# Fitting a minibinder to a GIY-YIG domain protein

The starting design is a 64-residue minibinder that lays a short strand alongside a strand of its target, a GIY-YIG domain-containing protein from Bacteroidota, and rests its helices on the neighbouring surface.

Target sequence: MEYVVYILYSRRFDKTYVGCTSSIISRFHSHNTYATKGWTVRYRPWEVIHIAFFDTKPEALSKEKWFKTGAGRRHKDTLVQAFLKSN

Starting binder: QAVELDFKEILELLKNVKSLDPKEQRRAQAIVALYYSLKALMNPKYSKEFDEAIKKAEEVFKNQ

Co-folded model of the target and the binder:
Amino acid sequence: MEYVVYILYSRRFDKTYVGCTSSIISRFHSHNTYATKGWTVRYRPWEVIHIAFFDTKPEALSKEKWFKTGAGRRHKDTLVQAFLKSN
Amino acid sequence: QAVELDFKEILELLKNVKSLDPKEQRRAQAIVALYYSLKALMNPKYSKEFDEAIKKAEEVFKNQ
Repeated sequence: MEYVVYILYSRRFDKTYVGCTSSIISRFHSHNTYATKGWTVRYRPWEVIHIAFFDTKPEALSKEKWFKTGAGRRHKDTLVQAFLKSN
Repeated sequence: QAVELDFKEILELLKNVKSLDPKEQRRAQAIVALYYSLKALMNPKYSKEFDEAIKKAEEVFKNQ
């Protein structure tokens, strides 16, 4: 089973979102069903600017948590700048 | 073993998924389904592509 950490970027609002999912089929159905509410709806549209795959859940959660650290935020900023430069 | 894709790599994958070898195509179809699932948060423009991507992912992964 693959675990995925992903970064969404709202160009319109200059916002990022870091998420993690463990199942592409059931999580995508569940995620899409509940995506009509909350913070992510407020800042649509979103673009997917980064995807990382991990074999284990602890690895994925560690990476997701890392994006919230100072070093991780700086890396996320570089991913955003690279996206903006090519678009 | 981690595999990471930035935006340019995601776009290249979307363009080239059909030309990958069978093993890489399975992973690529999962990425395509994930991509369109996430894009569906941008609503309704991508709901058709999301439905198609989910169907294709279900065919590849079979209730994993």

The binder's V3, L5 and F7 form backbone hydrogen bonds with target F53, I51 and I49, respectively. From its second helix, I31, L34 and L38 cover hydrophobic target residues, including F53, F28 and Y6.

All structures and outcomes here are computed predictions, with no binding measurements behind them. Each variant is compared with the reference, the best design so far, and its substitutions, always in the binder, carry forward only if it is superior.

## The strand pairing and the helices beside it

What comes of changing I to L at position 31 and Y to H at position 35? The variant is inferior by the score. In the reference, I31 touches target F53 and Y35 hydrogen-bonds to target E47. Histidine may be too short to keep that bond, but the variant cannot be placed reliably enough to tell.

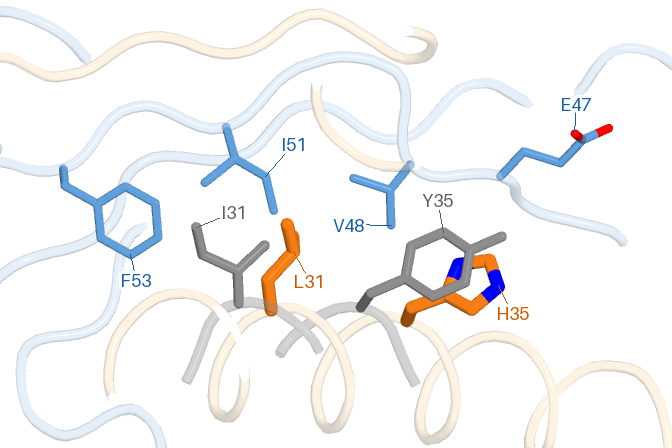
I to L at position 31 and Y to H at position 35, with old side chains gray, new ones orange, and target E47, V48, I51 and F53 blue. Each close-up shows one of several predicted models, with close polar atoms joined by dashes; some don't hold up in repeat predictions, and the text doesn't count them.

How about L to G at position 5, K to L at position 39 and A to P at position 57? By the score this is inferior, and its placement is uncertain. Leucine cannot reproduce K39's salt bridge to target E47. Glycine may also loosen the strand paired with target I51, and proline may disturb the third helix.

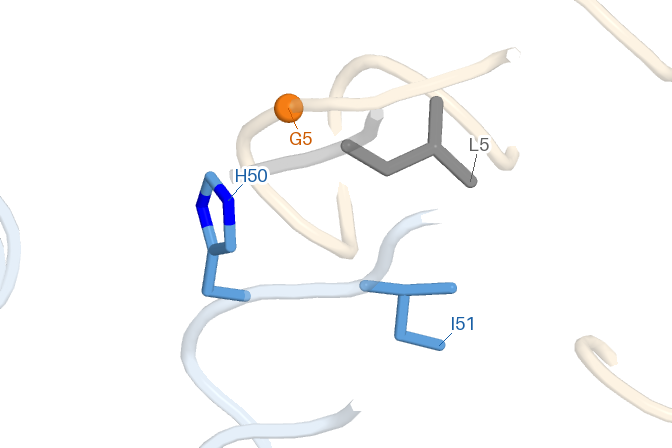
L to G at position 5, beside target H50 and I51.

What follows from I to K at position 31, F to L at position 50 and I to S at position 54? The result is inferior, with no dependable bound structure. I31 and I54 meet target F53 and F28, respectively, and polar replacements plausibly suit those aromatic rings poorly.

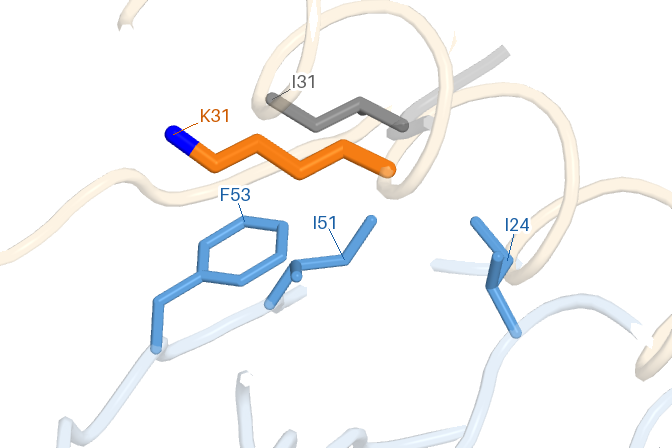
I to K at position 31, overlaid on the earlier design's pose, near target I24, I51 and F53.

How does the binder fare with F to W at position 7, M to A at position 42 and Q to M at position 64? It is inferior by the score. F7 lies against target I49 and F83, and M42 against target W46. Tryptophan could crowd its site while alanine leaves a gap, though no trustworthy pose confirms either.

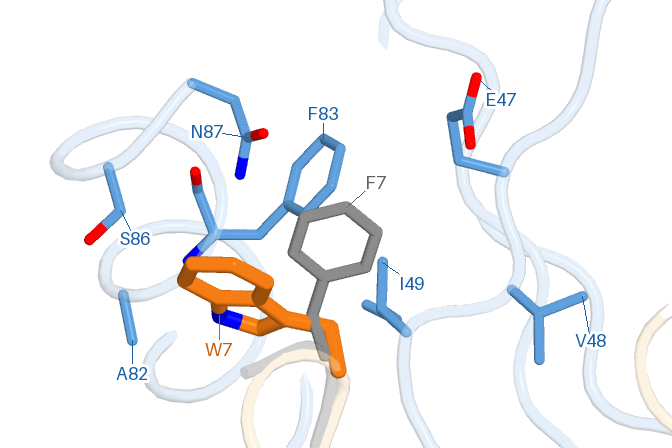
F to W at position 7, among target E47, I49, F83 and N87.

## The third helix and the binder's N-terminal region

What is the effect of R to P at position 27, I to L at position 54 and E to F at position 58? The variant is about level with the reference. Positions 54 and 58 lose their contacts with target F28 and I25, which suggests that these contribute little.

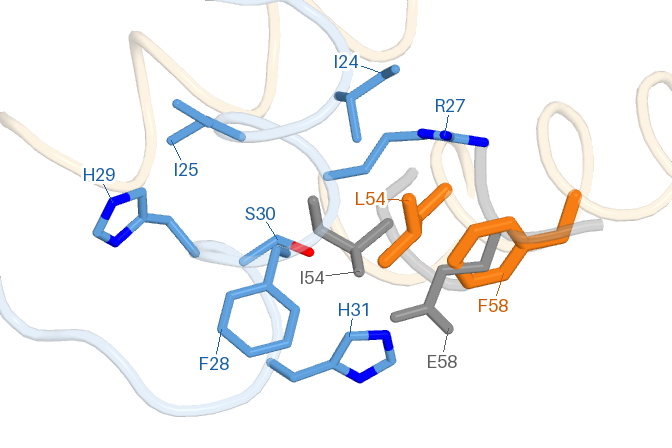
I to L at position 54 and E to F at position 58, facing target I25, F28 and H29.

And A to I at position 30 with F to L at position 61? The score is essentially unchanged. Position 30 still only grazes target I24, while L61 settles more closely against target I25 without evident benefit.

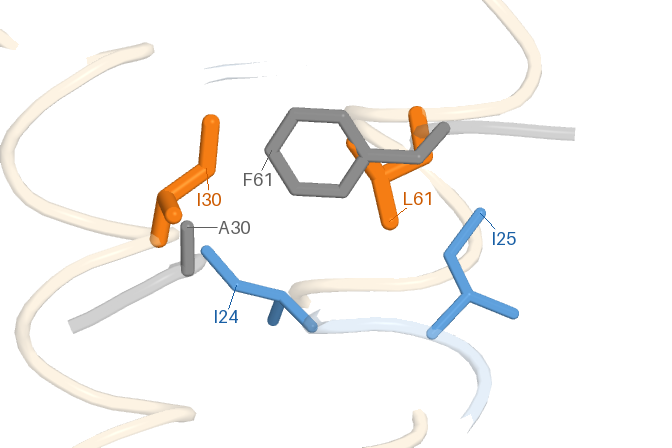
A to I at position 30 and F to L at position 61, near target I24 and I25.

Where do F to Y at position 7 and E to D at position 58 leave the design? It is roughly on a par by the score. Tyrosine preserves phenylalanine's contacts, including the backbone bond to target I49. Position 58 trades contact with target I25 for a hydrogen bond to target H29.

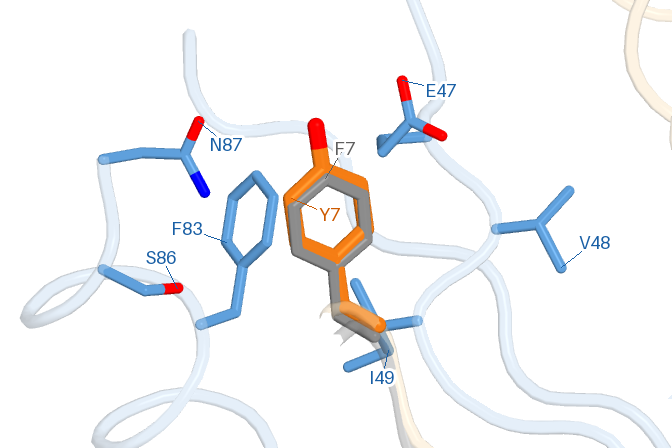
F to Y at position 7, with target E47, I49, F83 and N87.

What about Q to F at position 1 and I to A at position 31? This pair is inferior and leaves the binding arrangement unresolved. In the reference, Q1 hydrogen-bonds to target D55 through its backbone, and I31 meets target F53. Alanine may cover that ring too thinly, although its effect is not isolated.

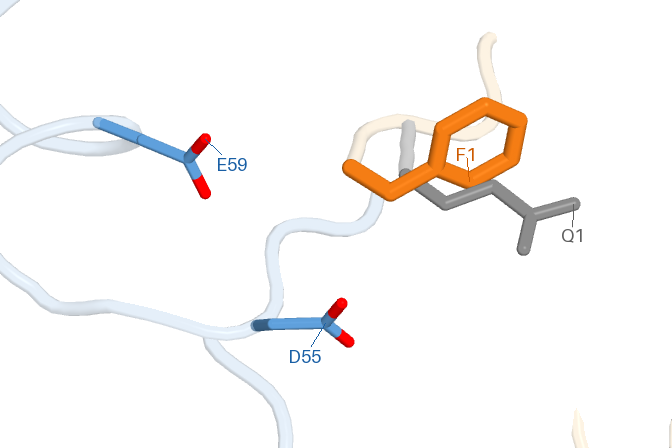
Q to F at position 1, near target D55 and E59.

## The face of the target's sheet

What happens with L to M at position 5 and N to F at position 43? The variant is superior by the score and becomes the reference. M5 keeps the backbone bond to target I51 and adds contact with target F53, whose ring may suit a flexible, sulfur-bearing chain. Position 43 brushes target P45 instead of R44. The whole binder also shifts, bringing R27 onto target F53 and L34 onto target Y6, so neither substitution can take sole credit.

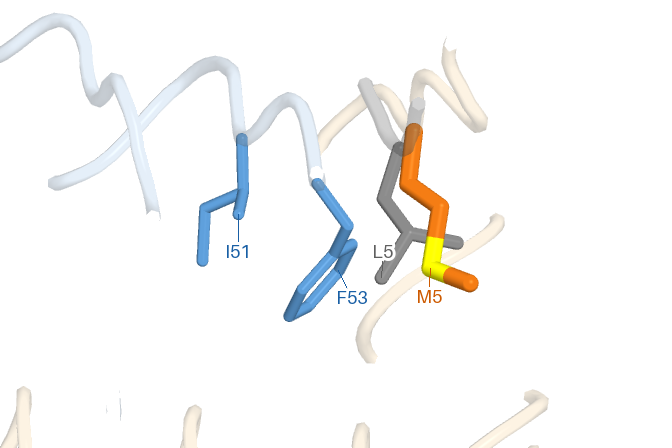
L to M at position 5, beside target I51 and F53.

How do L to F at position 38, L to D at position 41 and Y to D at position 46 compare? They are far inferior by the score, with no credible placement. L38 nestles against target Y6 and L8, where a ring may not fit. Y46 touches target E47, which an aspartate could repel.

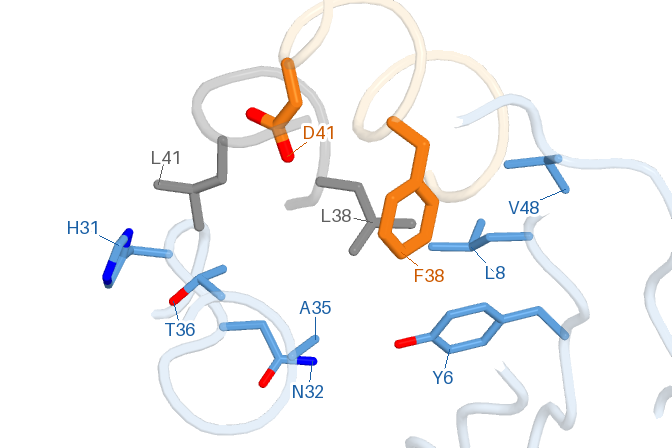
L to D at position 41 and L to F at position 38, overlaid on the earlier design's pose, near target Y6, L8 and T36.

What results from A to E at position 30, I to Y at position 31 and K to L at position 45? The design is far inferior, and its contacts cannot be assigned. A30 sits against target S23, and I31 against target I51 and F53, so larger, more polar side chains may be hard to accommodate.

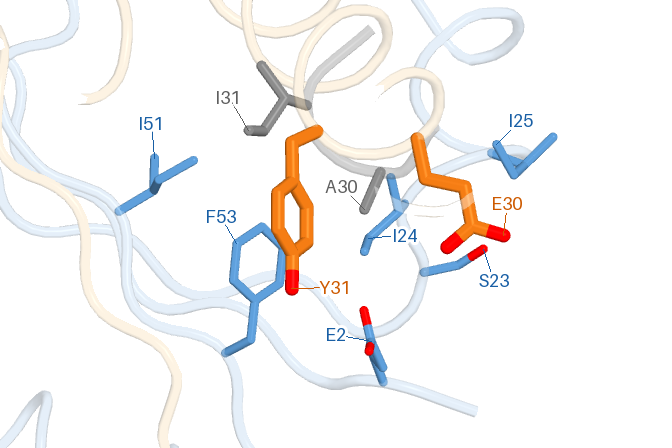
A to E at position 30 and I to Y at position 31, with target E2, S23, I51 and F53.

And Q to R at position 1, R to E at position 27 and S to M at position 37? By the score, this is inferior by a wide margin. R27 lies on target F53, and glutamate is probably a poorer partner for an aromatic ring. Q1 and S37 have only glancing contacts, but without a reliable structure the cause stays open.

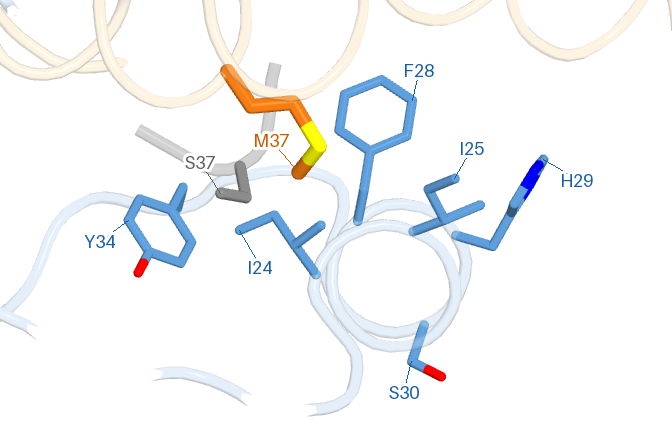
S to M at position 37, near target F28, H29 and Y34.

What do I to M at position 10, Y to V at position 35 and S to Y at position 47 bring? The combination is superior by the score and is carried forward. M10 extends isoleucine's contact with target I51 to target V48 and I49. Unlike serine, Y47 reaches the target, hydrogen-bonding to its R11, E47 and N87 backbone and leaning on its F83. Position 35 has no lasting contact before or after, so the longer side chains are the likelier contributors.

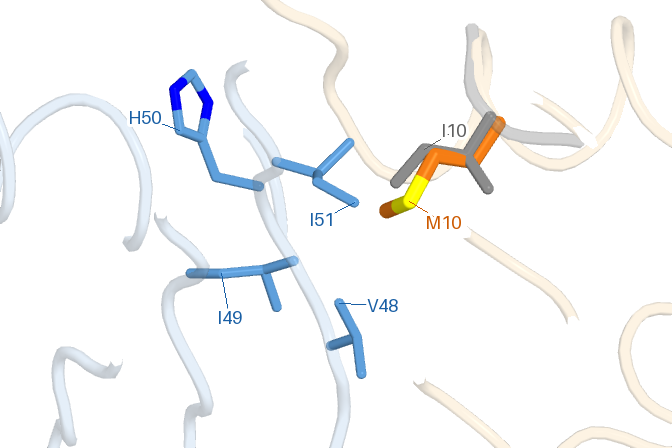
I to M at position 10, along target V48, I49, H50 and I51.

How does the design respond to K to V at position 23, A to R at position 30 and L to I at position 34? It is inferior to the reference. R30 rests more fully on target F53, but position 23 leaves target M1, and position 34 swaps target Y6 for I51. Binder Y47 also loses its bond to target N87. These losses may outweigh the gains.

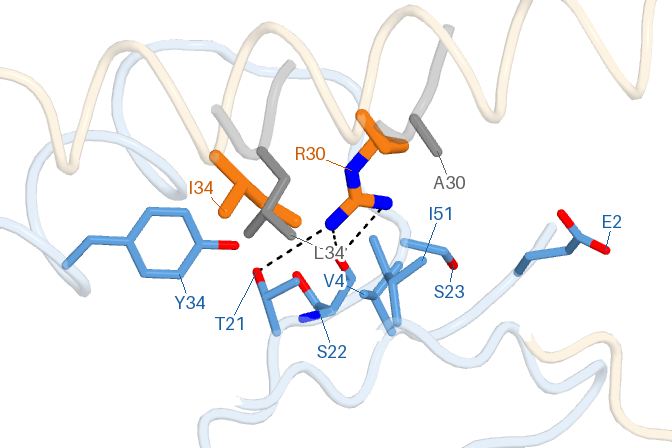
L to I at position 34 and A to R at position 30, near target E2, V4, T21 and I51.

What of V to W at position 3, M to V at position 10 and R to Y at position 26? The variant is far inferior by the score and has no convincing docked arrangement. V3 pairs with target F53 and touches its ring, where tryptophan may be too bulky. Valine probably also lacks M10's reach across target V48, I49 and I51.

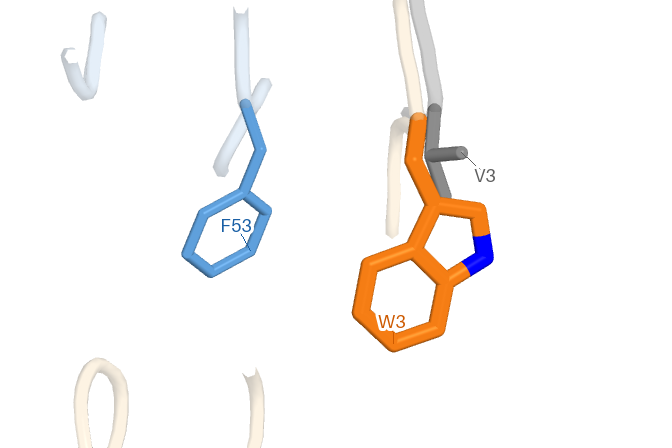
V to W at position 3, beside target F53.

Where do Q to W at position 1 and I to F at position 31 lead? The outcome is inferior by the score. Position 1 still just skims target F53, while position 31 moves from that ring to target I51. Binder M5 loses target F53, and binder F7 its backbone bond to target I49, suggesting that added bulk unsettles the neighbours.

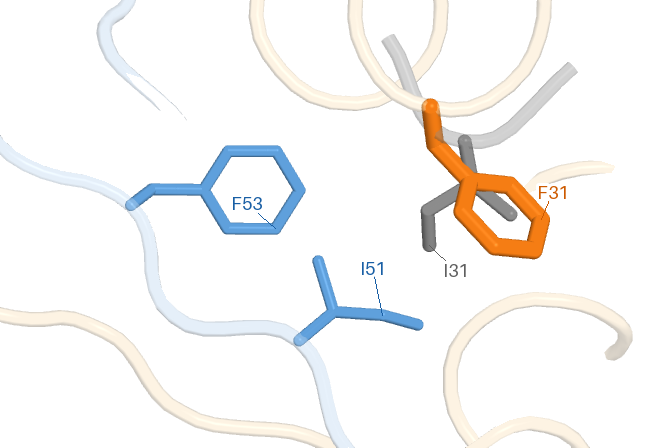
I to F at position 31, with target I51 and F53.

## The strand edge around target W46 and V48

What happens on changing D to Y at position 6, F to Q at position 7 and F to R at position 43? The variant is inferior by the score. Binder Y6 gains contact with target H50 and L79, and Q7 bonds to the backbone of target V48 in place of I49. R43 forms a salt bridge with target E47 but approaches the positive target R11, which loses its bond to binder Y47. Repulsion may offset the new contacts.

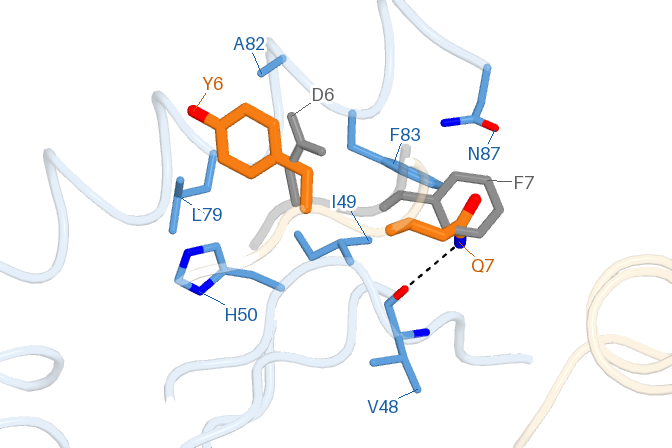
F to Q at position 7 and D to Y at position 6, near target V48, H50, L79 and F83.

How about D to N at position 6, F to A at position 7 and A to P at position 40? This variant is superior by the score and becomes the reference. N6 only brushes target I49, as aspartate does, while A7 and P40 lose backbone bonds to target I49 and R44, respectively. These local contacts do not explain the gain. It may arise elsewhere, as binder K23 forms a salt bridge with target D55, and binder R26 and A30 meet target E2.

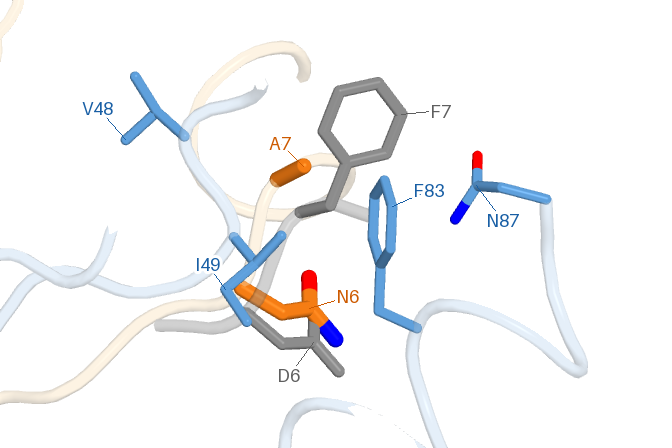
F to A at position 7 and D to N at position 6, with target V48, I49, F83 and N87.

## The whole interface

This last variant is the best overall, far superior to the start by the score. It carries M5, N6, A7, M10, V35, P40, F43 and Y47.

Final binder: QAVEMNAKEMLELLKNVKSLDPKEQRRAQAIVALVYSLKPLMFPKYYKEFDEAIKKAEEVFKNQ

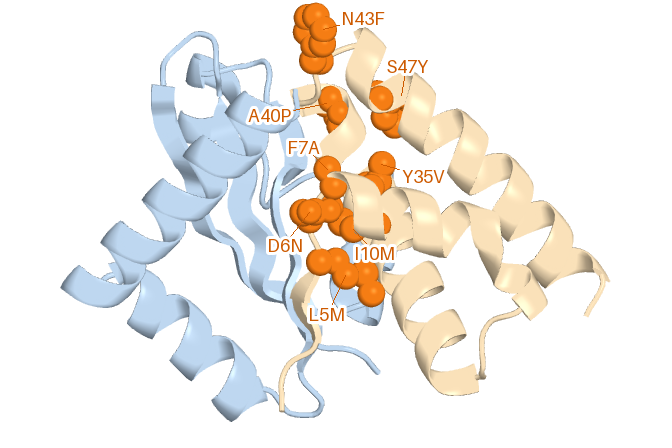
The final complex, with the target pale blue, the binder pale orange and side chains that differ from the start as orange spheres.

The predictions favor a binder that extends the target's sheet. V3 and M5 pair with the backbone of target F53 and I51, while E4 bonds to target H50 and K63. Farther along, binder L41 and F43 bond to the backbone of target W46, and binder Y46 to that of target V48.

Over the sheet, they favor moderately sized hydrophobic side chains: valine at binder position 3, methionine at 5 and 10, isoleucine at 31, and leucine at 34 and 38. At the rim, positive K23 and R26 complement target D55 and E2, and R27 lies on target F53. Position 7 does not need a ring.

The predictions disfavor every variant that replaces I31, as well as those with bulky rings at positions 3 or 38, glycine in the strand, or acids at 27, 30, 41 or 46. Since these substitutions all come in combinations, each individual preference remains an inference.